The surface that the binder covers is mostly helical, with acidic and basic side chains lying close to greasy ones and a tyrosine near its edge. It belongs to the target, Thiamine phosphate synthase/TenI domain-containing protein, and the binder is a nanobody. The structures and binding effects described here are all computed predictions; none has been measured.

Target sequence: MTMKLVILTKSTFFVEEDNILATLFNEGMENLHVYKPGASSLYLERLLSLLPEEHHSKITIHNHYHLKNEFHLAGIHIDNDKATYPSGYKGSIGRSCTDLTTLKKLKKKSDYVFLGNIFDSIEFKEKKSNFNIKQLEEASYQGLIDKHVFAFGGMNIEHAKIVRQLGFGGIVICGDLWQHFDIHRQTDFKTILTHFEKLHKTIS

Starting binder sequence: DVQLVESGGGLVQPGGSLRLSCAASESISSILLLAWYRQGPGEQRELVAVILSSGSTNYADSVKGRFTISRDNAKNMVYLLMSNLRPEDTAVYYCNRFKDQPWGQGTQVTVSS

Modelled complex:
Amino acid sequence: MTMKLVILTKSTFFVEEDNILATLFNEGMENLHVYKPGASSLYLERLLSLLPEEHHSKITIHNHYHLKNEFHLAGIHIDNDKATYPSGYKGSIGRSCTDLTTLKKLKKKSDYVFLGNIFDSIEFKEKKSNFNIKQLEEASYQGLIDKHVFAFGGMNIEHAKIVRQLGFGGIVICGDLWQHFDIHRQTDFKTILTHFEKLHKTIS
Amino acid sequence: DVQLVESGGGLVQPGGSLRLSCAASESISSILLLAWYRQGPGEQRELVAVILSSGSTNYADSVKGRFTISRDNAKNMVYLLMSNLRPEDTAVYYCNRFKDQPWGQGTQVTVSS
């Protein structure tokens, strides 16, 4: 009955990010998705180099897929249909899905699929849920939502009960965690770490 | 965690009826999918009926038209009304959240001539 907890980074790099991520790993973070759209390979490589090598196998990247093998990462995640990845790639592949009608097809191509937005976004207020509860319940009953499908979009700690009941294999947290870190007021990481511990205990 | 306790089973003749009950230890209003399962002698447990939070229902082909699942959120009860019972309906019947663990003791239904 254990769901995977996936932490998705903020879309931009920021001061102390490497230190916070390293601390989260030490506190039991097992699945980090580094999501930096538009970032140069150099900046992504710098972030990965700052993180302890022992944690690289817990990291999935959303671009610059050549870095997966260079850093011995967990895998790659493909956010759009037109993205290409190296021929002969044998590692883990995740994909994103916003439409229940295509979910079955994407599941066949992927080790897991992010389905979203399940709820209205905390981080991006204009991003709305793509689904109502009846659609999600029917998809759960039909077996379309299963352990290979992770709930994405608008996730917070209170949603864990609903997400678990629907049969998702994991939950993707972004804004619910990162709202507890204020770059302009930070003096320590207590608030974000306290919230992470709650997430980890509730979800895992 | 909610506990679900089954009752209402018994011995019945073919063509007879029974109503199974499932009492919850706490509110079921927040539970999305509730289900009845059954396990016959030497068989794997199989899904019999599901009721969604919307009230929509789904049934195994073998029981369609004969069984009716319902939920009463005010009383914290789930029911399975079984009619026109057949010997092949003989099983231990279990109530649970859809695809959840652990299982209760169940309630035995025996249909014999």

Residues are numbered sequentially along each chain, not by an antibody scheme. In the starting model, the binder's CDR1 places Leu32 among the target's Ile133, Glu137, Gln165 and Leu166. Its CDR2 runs along Glu137 and Glu138, and Val50, Asn58 and the CDR3 residue Phe98 gather around Tyr141. Each step below makes one swap on the current lead, which is at first the starting design. A swap that ranks higher is kept; any other is dropped.

What happens when V50L enlarges a CDR2 side chain that rests against the target's Tyr141?

Prediction: The variant ranks far lower, and the lead stays as it is. The model no longer places the complex with confidence, so the new contacts can't be read. Leucine is as greasy as valine but larger, so a tight fit beside Tyr141 may be the problem.

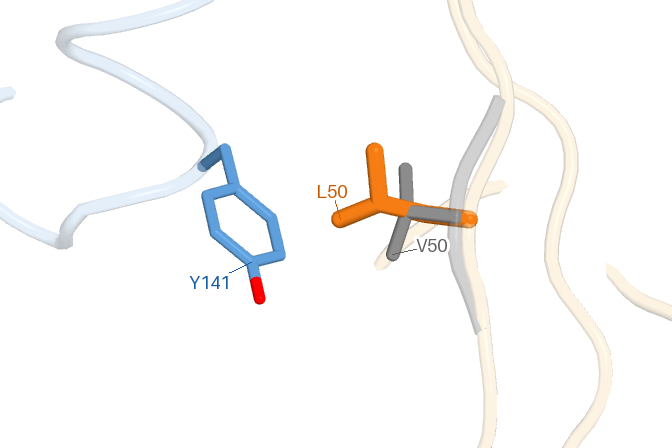
V50L, with the old side chain in gray, the new one in orange and the target's Tyr141 in blue; the variant is laid onto the earlier design's pose. Only one of the repeated predictions is pictured each time, with dashes for its possible hydrogen bonds; the discussion ignores those that don't recur across predictions.

What does F98Q do in CDR3, where the binder's Phe98 also lies against the target's Tyr141?

Prediction: Binding is predicted to weaken greatly, and phenylalanine stays. Again there is no reliable placement to inspect. A likely reason is that glutamine is polar and lacks the aromatic ring that suits a tyrosine neighbor.

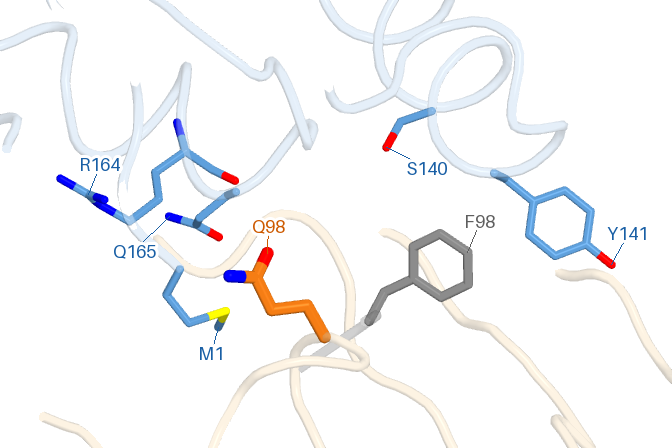
F98Q, laid onto the earlier design's pose, with the target's Tyr141, Ser140 and Gln165 among the residues drawn.

How does the current lead respond to N58M, a swap at a CDR2 residue that touches the target's Tyr141?

Prediction: It underperforms in silico, by a plain rather than a large margin, and asparagine is retained. The pose is uncertain, so the contacts don't explain the loss. Methionine does give up asparagine's polar group, which may matter on a surface this rich in charge.

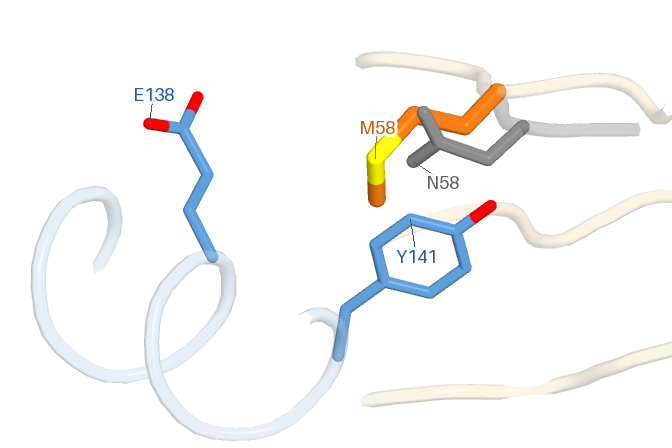
N58M, with the target's Glu138 and Tyr141.

In CDR2, the binder's Ser54 makes only slight contact with the target's Glu137. What does S54D change?

Prediction: Predicted binding is improved, and S54D joins the current lead. Asp54 now lies against the target's Lys134 and forms a salt bridge with it, while the binder's Ser56 gains a hydrogen bond to the same lysine. The attraction of opposite charges probably accounts for much of the gain.

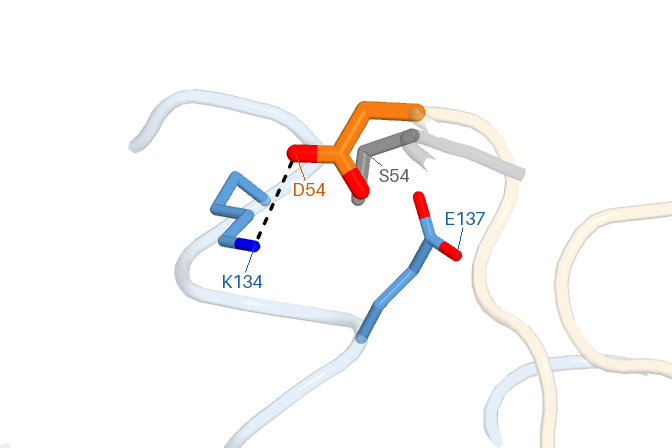
S54D, with the target's Lys134 and Glu137.

With Asp54 in place, V50L comes up again at the residue that rests on the target's Tyr141. Does the new background alter the result?

Prediction: No, the variant still ranks far lower, and Val50 remains. The model is once more unsure of the pose. Since the added charge at position 54 doesn't rescue leucine, its extra size remains the likelier suspect.

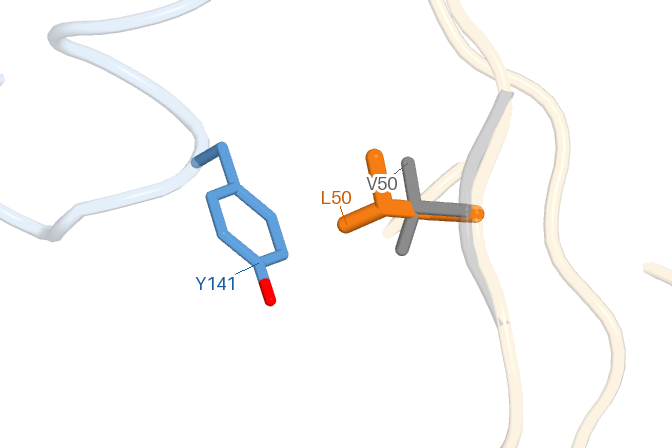
V50L on the lead carrying S54D, laid onto the earlier design's pose, with the target's Tyr141.

What follows from S56D, which replaces a CDR2 serine hydrogen-bonded to the target's Lys134?

Prediction: The swap outperforms the current lead in silico and is carried forward beside S54D. Asp56 trades the hydrogen bond for a salt bridge with Lys134. There are costs: it sits near the target's Glu138, which has the same charge, and the binder's Leu33 loses its contact with Tyr141. The pull of the lysine seems to outweigh them.

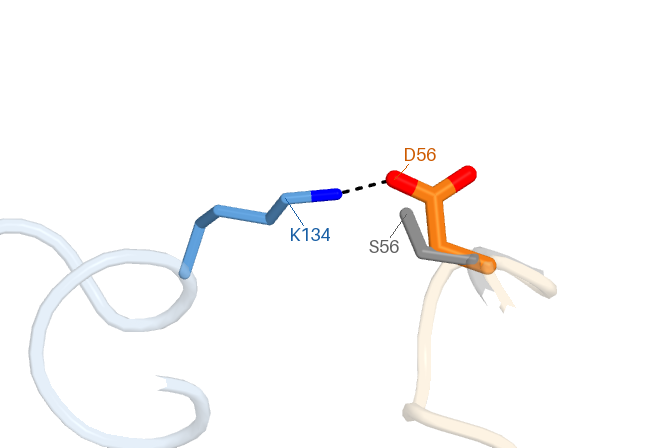
S56D, with the target's Lys134.

The binder's Leu32, in CDR1, nestles among the target's Ile133, Glu137, Gln165 and Leu166, and its backbone hydrogen-bonds to Gln165. What does L32I do there?

Prediction: A large predicted loss, so leucine stays. No trustworthy pose emerges. Isoleucine matches leucine in size and greasiness but branches differently, which suggests that this site is sensitive to side-chain shape.

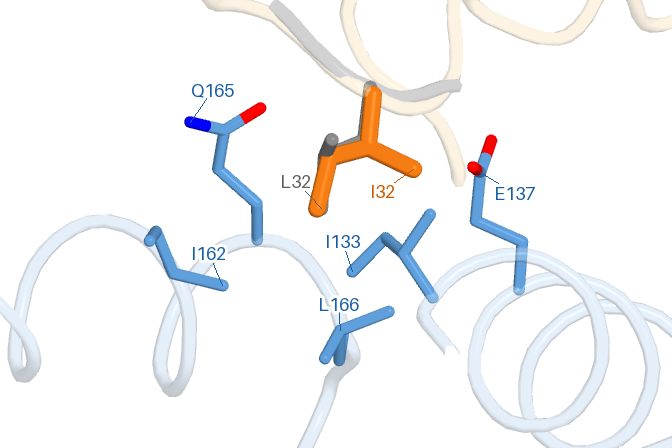
L32I, laid onto the earlier design's pose, with the target's Ile133, Glu137, Gln165 and Leu166 among the residues drawn.

Next door in CDR1, the binder's Ile31 only grazes the target's Gln165. How does I31L fare?

Prediction: It ranks lower, and isoleucine is kept. Leu31 grazes Gln165 just as before, so the modelled contacts offer no explanation for the loss.

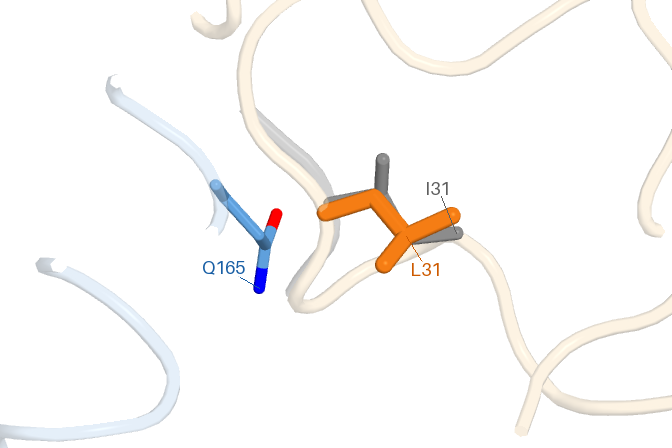
I31L, with the target's Gln165.

What is the effect of K99R in CDR3, where the binder's lysine lies at the fringe of the target's Ser140, Gly143 and Ile145?

Prediction: Predicted binding is essentially unchanged, so the lead keeps lysine. Arg99 stays at the fringe, now also brushing Tyr141, and the binder's Leu33 regains its contact with that tyrosine. The swap preserves the positive charge, which fits the lack of effect.

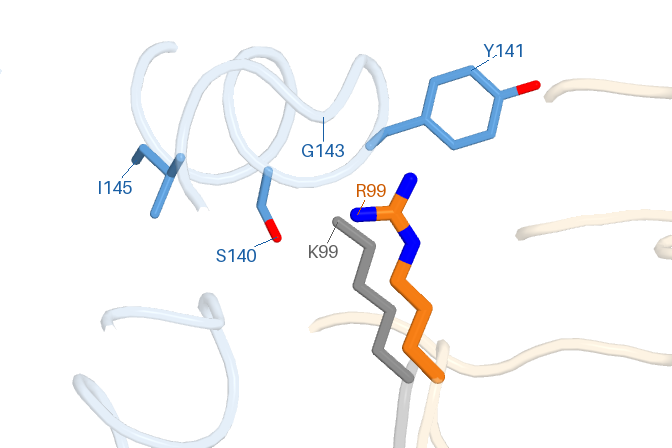
K99R, with the target's Ser140, Tyr141, Gly143 and Ile145.

How does L32W, a much bulkier side chain, suit the place where the binder's Leu32 meets the target's Ile133, Glu137, Gln165 and Leu166?

Prediction: The step is predicted to weaken binding severely, and Leu32 stays. The pose can't be modelled with confidence. Tryptophan is greasy too, so its bulk is the probable difficulty.

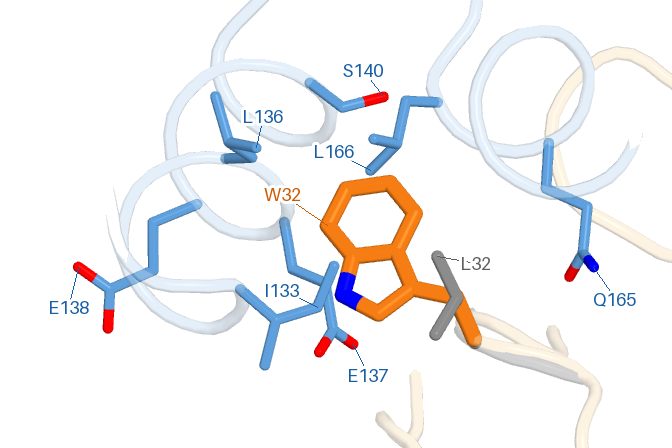
L32W, laid onto the earlier design's pose, with the target's Ile133, Glu137, Gln165 and Leu166 among the residues drawn.

What does N58R bring to CDR2, where the binder's asparagine touches the target's Tyr141?

Prediction: The variant ranks higher, and N58R joins S54D and S56D in the current lead. Arg58 keeps the contact with Tyr141 and adds a salt bridge with the target's Glu138, although it also comes near the like-charged Lys134. The binder's Asp56 now rests against Lys134 as well. The new pairing with Glu138 is a plausible source of the gain.

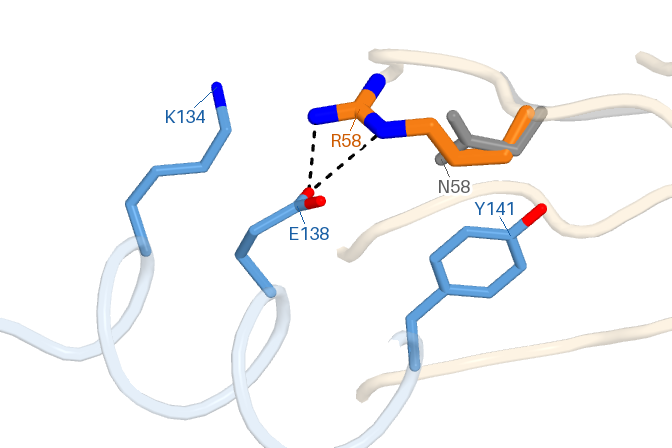
N58R, with the target's Lys134, Glu138 and Tyr141.

The binder's Ser53, in CDR2, hydrogen-bonds to the target's Glu137 through both its backbone and its side chain. What becomes of this under S53P?

Prediction: The variant ranks far lower, and serine is retained. Pro53 still lies against Glu137, but the hydrogen bonds are gone. Leu32 also loses its contacts with Ile133 and Glu137, and Asp54 no longer rests against Lys134. Proline has no hydroxyl group and stiffens the chain, which may explain the wider disturbance.

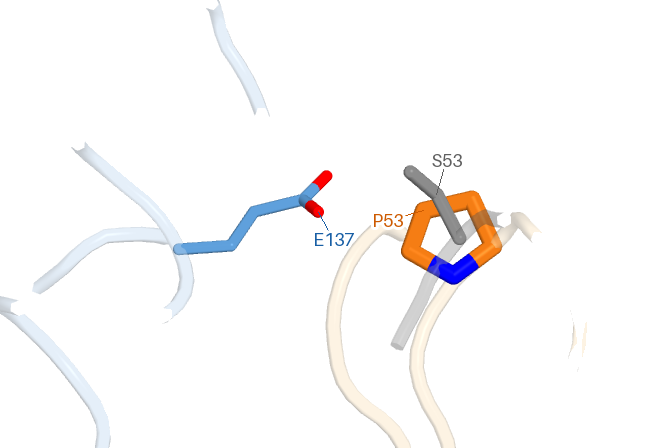
S53P, with the target's Glu137.

The binder's Leu52, also in CDR2, lies against the target's Lys134 and Glu137. What does the polar swap L52Q do?

Prediction: It underperforms the lead, so leucine stays. Gln52 gains hydrogen bonds to Lys134 and Glu138 and still touches Glu137, yet Asp56 loses its contact with Lys134. The new polar links apparently don't repay the loss of a greasy side chain.

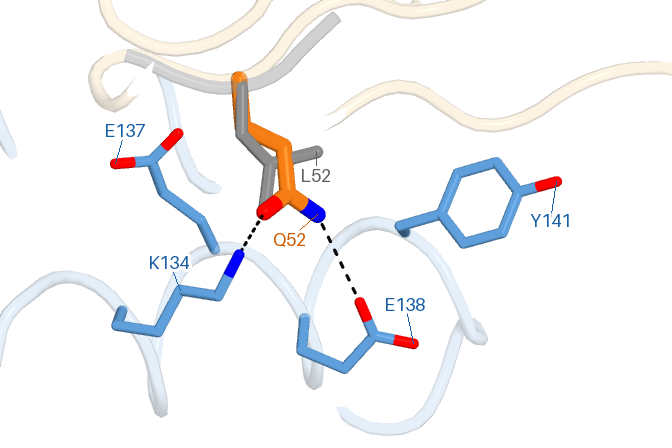
L52Q, with the target's Lys134, Glu137, Glu138 and Tyr141.

What if S53R puts a positive charge where the binder's serine hydrogen-bonds to the target's Glu137?

Prediction: A large predicted loss, despite the opposite charge nearby, and Ser53 remains. Arg53 touches Glu137 only lightly, and the hydrogen bonds vanish. Elsewhere, the binder's Lys99 gains a hydrogen bond to the backbone of Ile145, and Arg58 moves out of Lys134's reach. Arginine is probably too large to keep serine's close contact.

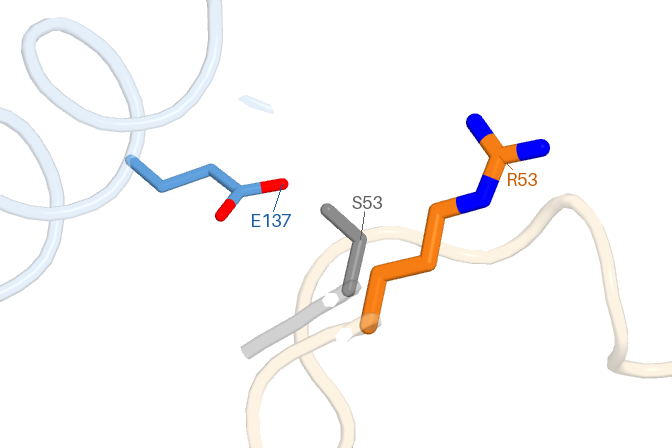
S53R, with the target's Glu137.

In CDR1, the backbone of the binder's Ser30 hydrogen-bonds to the target's Gln165. Does S30Q disturb this?

Prediction: Hardly; the variant ranks level with the lead, which keeps serine. The hydrogen bond to Gln165 persists. Because the backbone makes it, the side chain probably matters little.

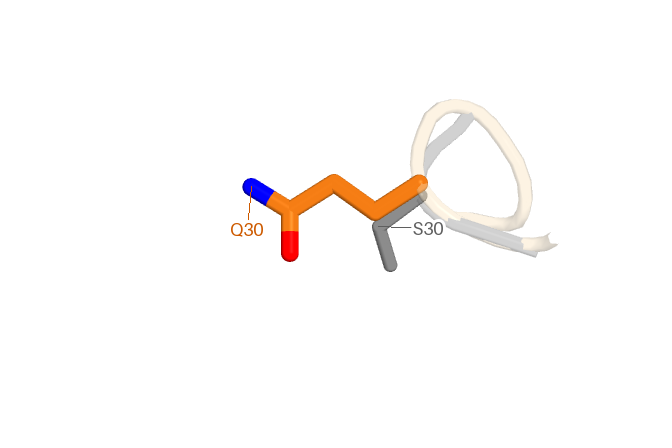
S30Q; no target residue is close enough to be drawn.

What remains when L32G removes the side chain that the binder sets among the target's Ile133, Glu137, Gln165 and Leu166?

Prediction: The variant ranks far lower, and leucine is kept. Gly32 only skims Glu137 and Gln165, and the backbone hydrogen bonds from positions 30 and 32 to Gln165 disappear. The binder's Arg97 newly touches Gln165, but that doesn't compensate. Losing the greasy side chain is the likely cause.

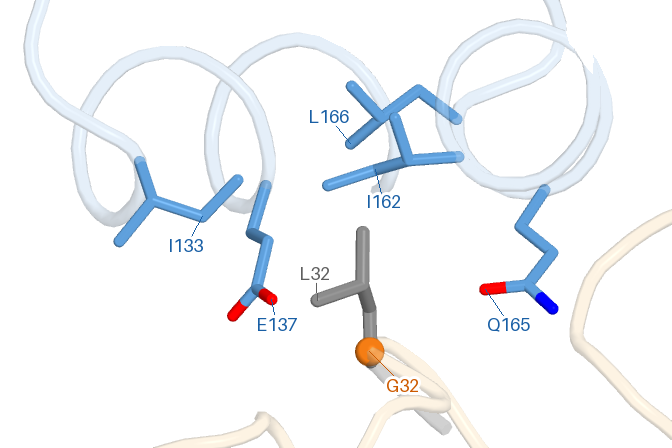
L32G, with the target's Ile133, Glu137, Gln165 and Leu166 among the residues drawn.

How does S30T, a slightly larger side chain, affect the CDR1 position whose backbone hydrogen-bonds to the target's Gln165?

Prediction: Predicted binding stays about the same, and the lead is unaltered. Thr30 retains the backbone hydrogen bond, in keeping with a side chain that has little part in the contact.

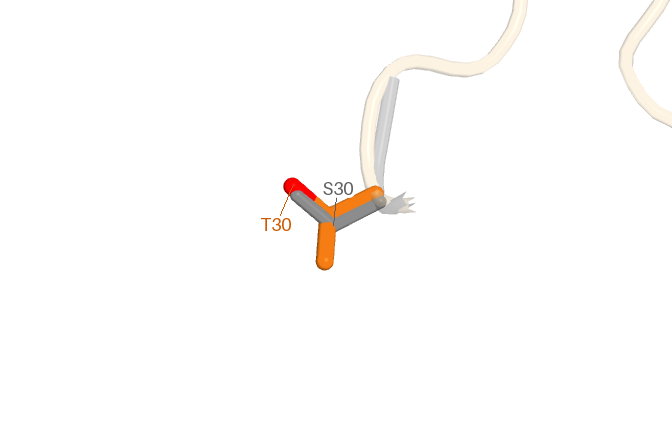
S30T; no target residue is close enough to be drawn.

Which design leads overall? It is the one carrying S54D, S56D and N58R, which ranks far higher than the starting design and has a confidently predicted interface.

Final binder sequence: DVQLVESGGGLVQPGGSLRLSCAASESISSILLLAWYRQGPGEQRELVAVILSDGDTRYADSVKGRFTISRDNAKNMVYLLMSNLRPEDTAVYYCNRFKDQPWGQGTQVTVSS

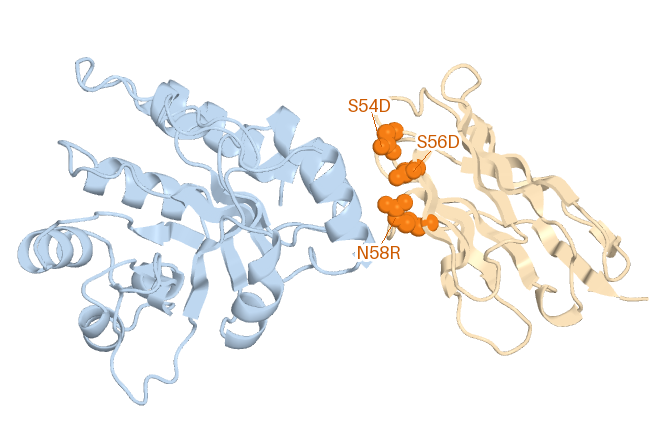
The whole final complex, with the target in pale blue, the binder in pale orange and the side chains that differ from the start as orange spheres.

What, then, does this target want from a binder? The predictions favor a snug greasy core with well-matched charges beside it. Leucine at position 32 fills the site by Ile133 and Leu166; isoleucine, tryptophan and glycine all rank far lower there. Near Tyr141, valine at 50 is favored over leucine in both backgrounds, and phenylalanine at 98 over glutamine, the only alternative seen. Leucine at 52 is favored over glutamine, even though glutamine forms new hydrogen bonds.

Around this core, acidic side chains at 54 and 56 suit the target's Lys134, and arginine at 58 suits Glu138 while still touching Tyr141. Each gain appears on top of the earlier ones, so its size in another background is unknown. Position 53 calls for a small side chain that can hydrogen-bond to Glu137, and both proline and arginine are best avoided. Position 30 tolerates change, as its backbone makes the contact, and position 99 accepts either lysine or arginine. Isoleucine at 31 is favored over leucine for reasons the contacts don't show. The broad lesson is to add charge where an opposite partner waits, and to leave the closely fitted residues alone.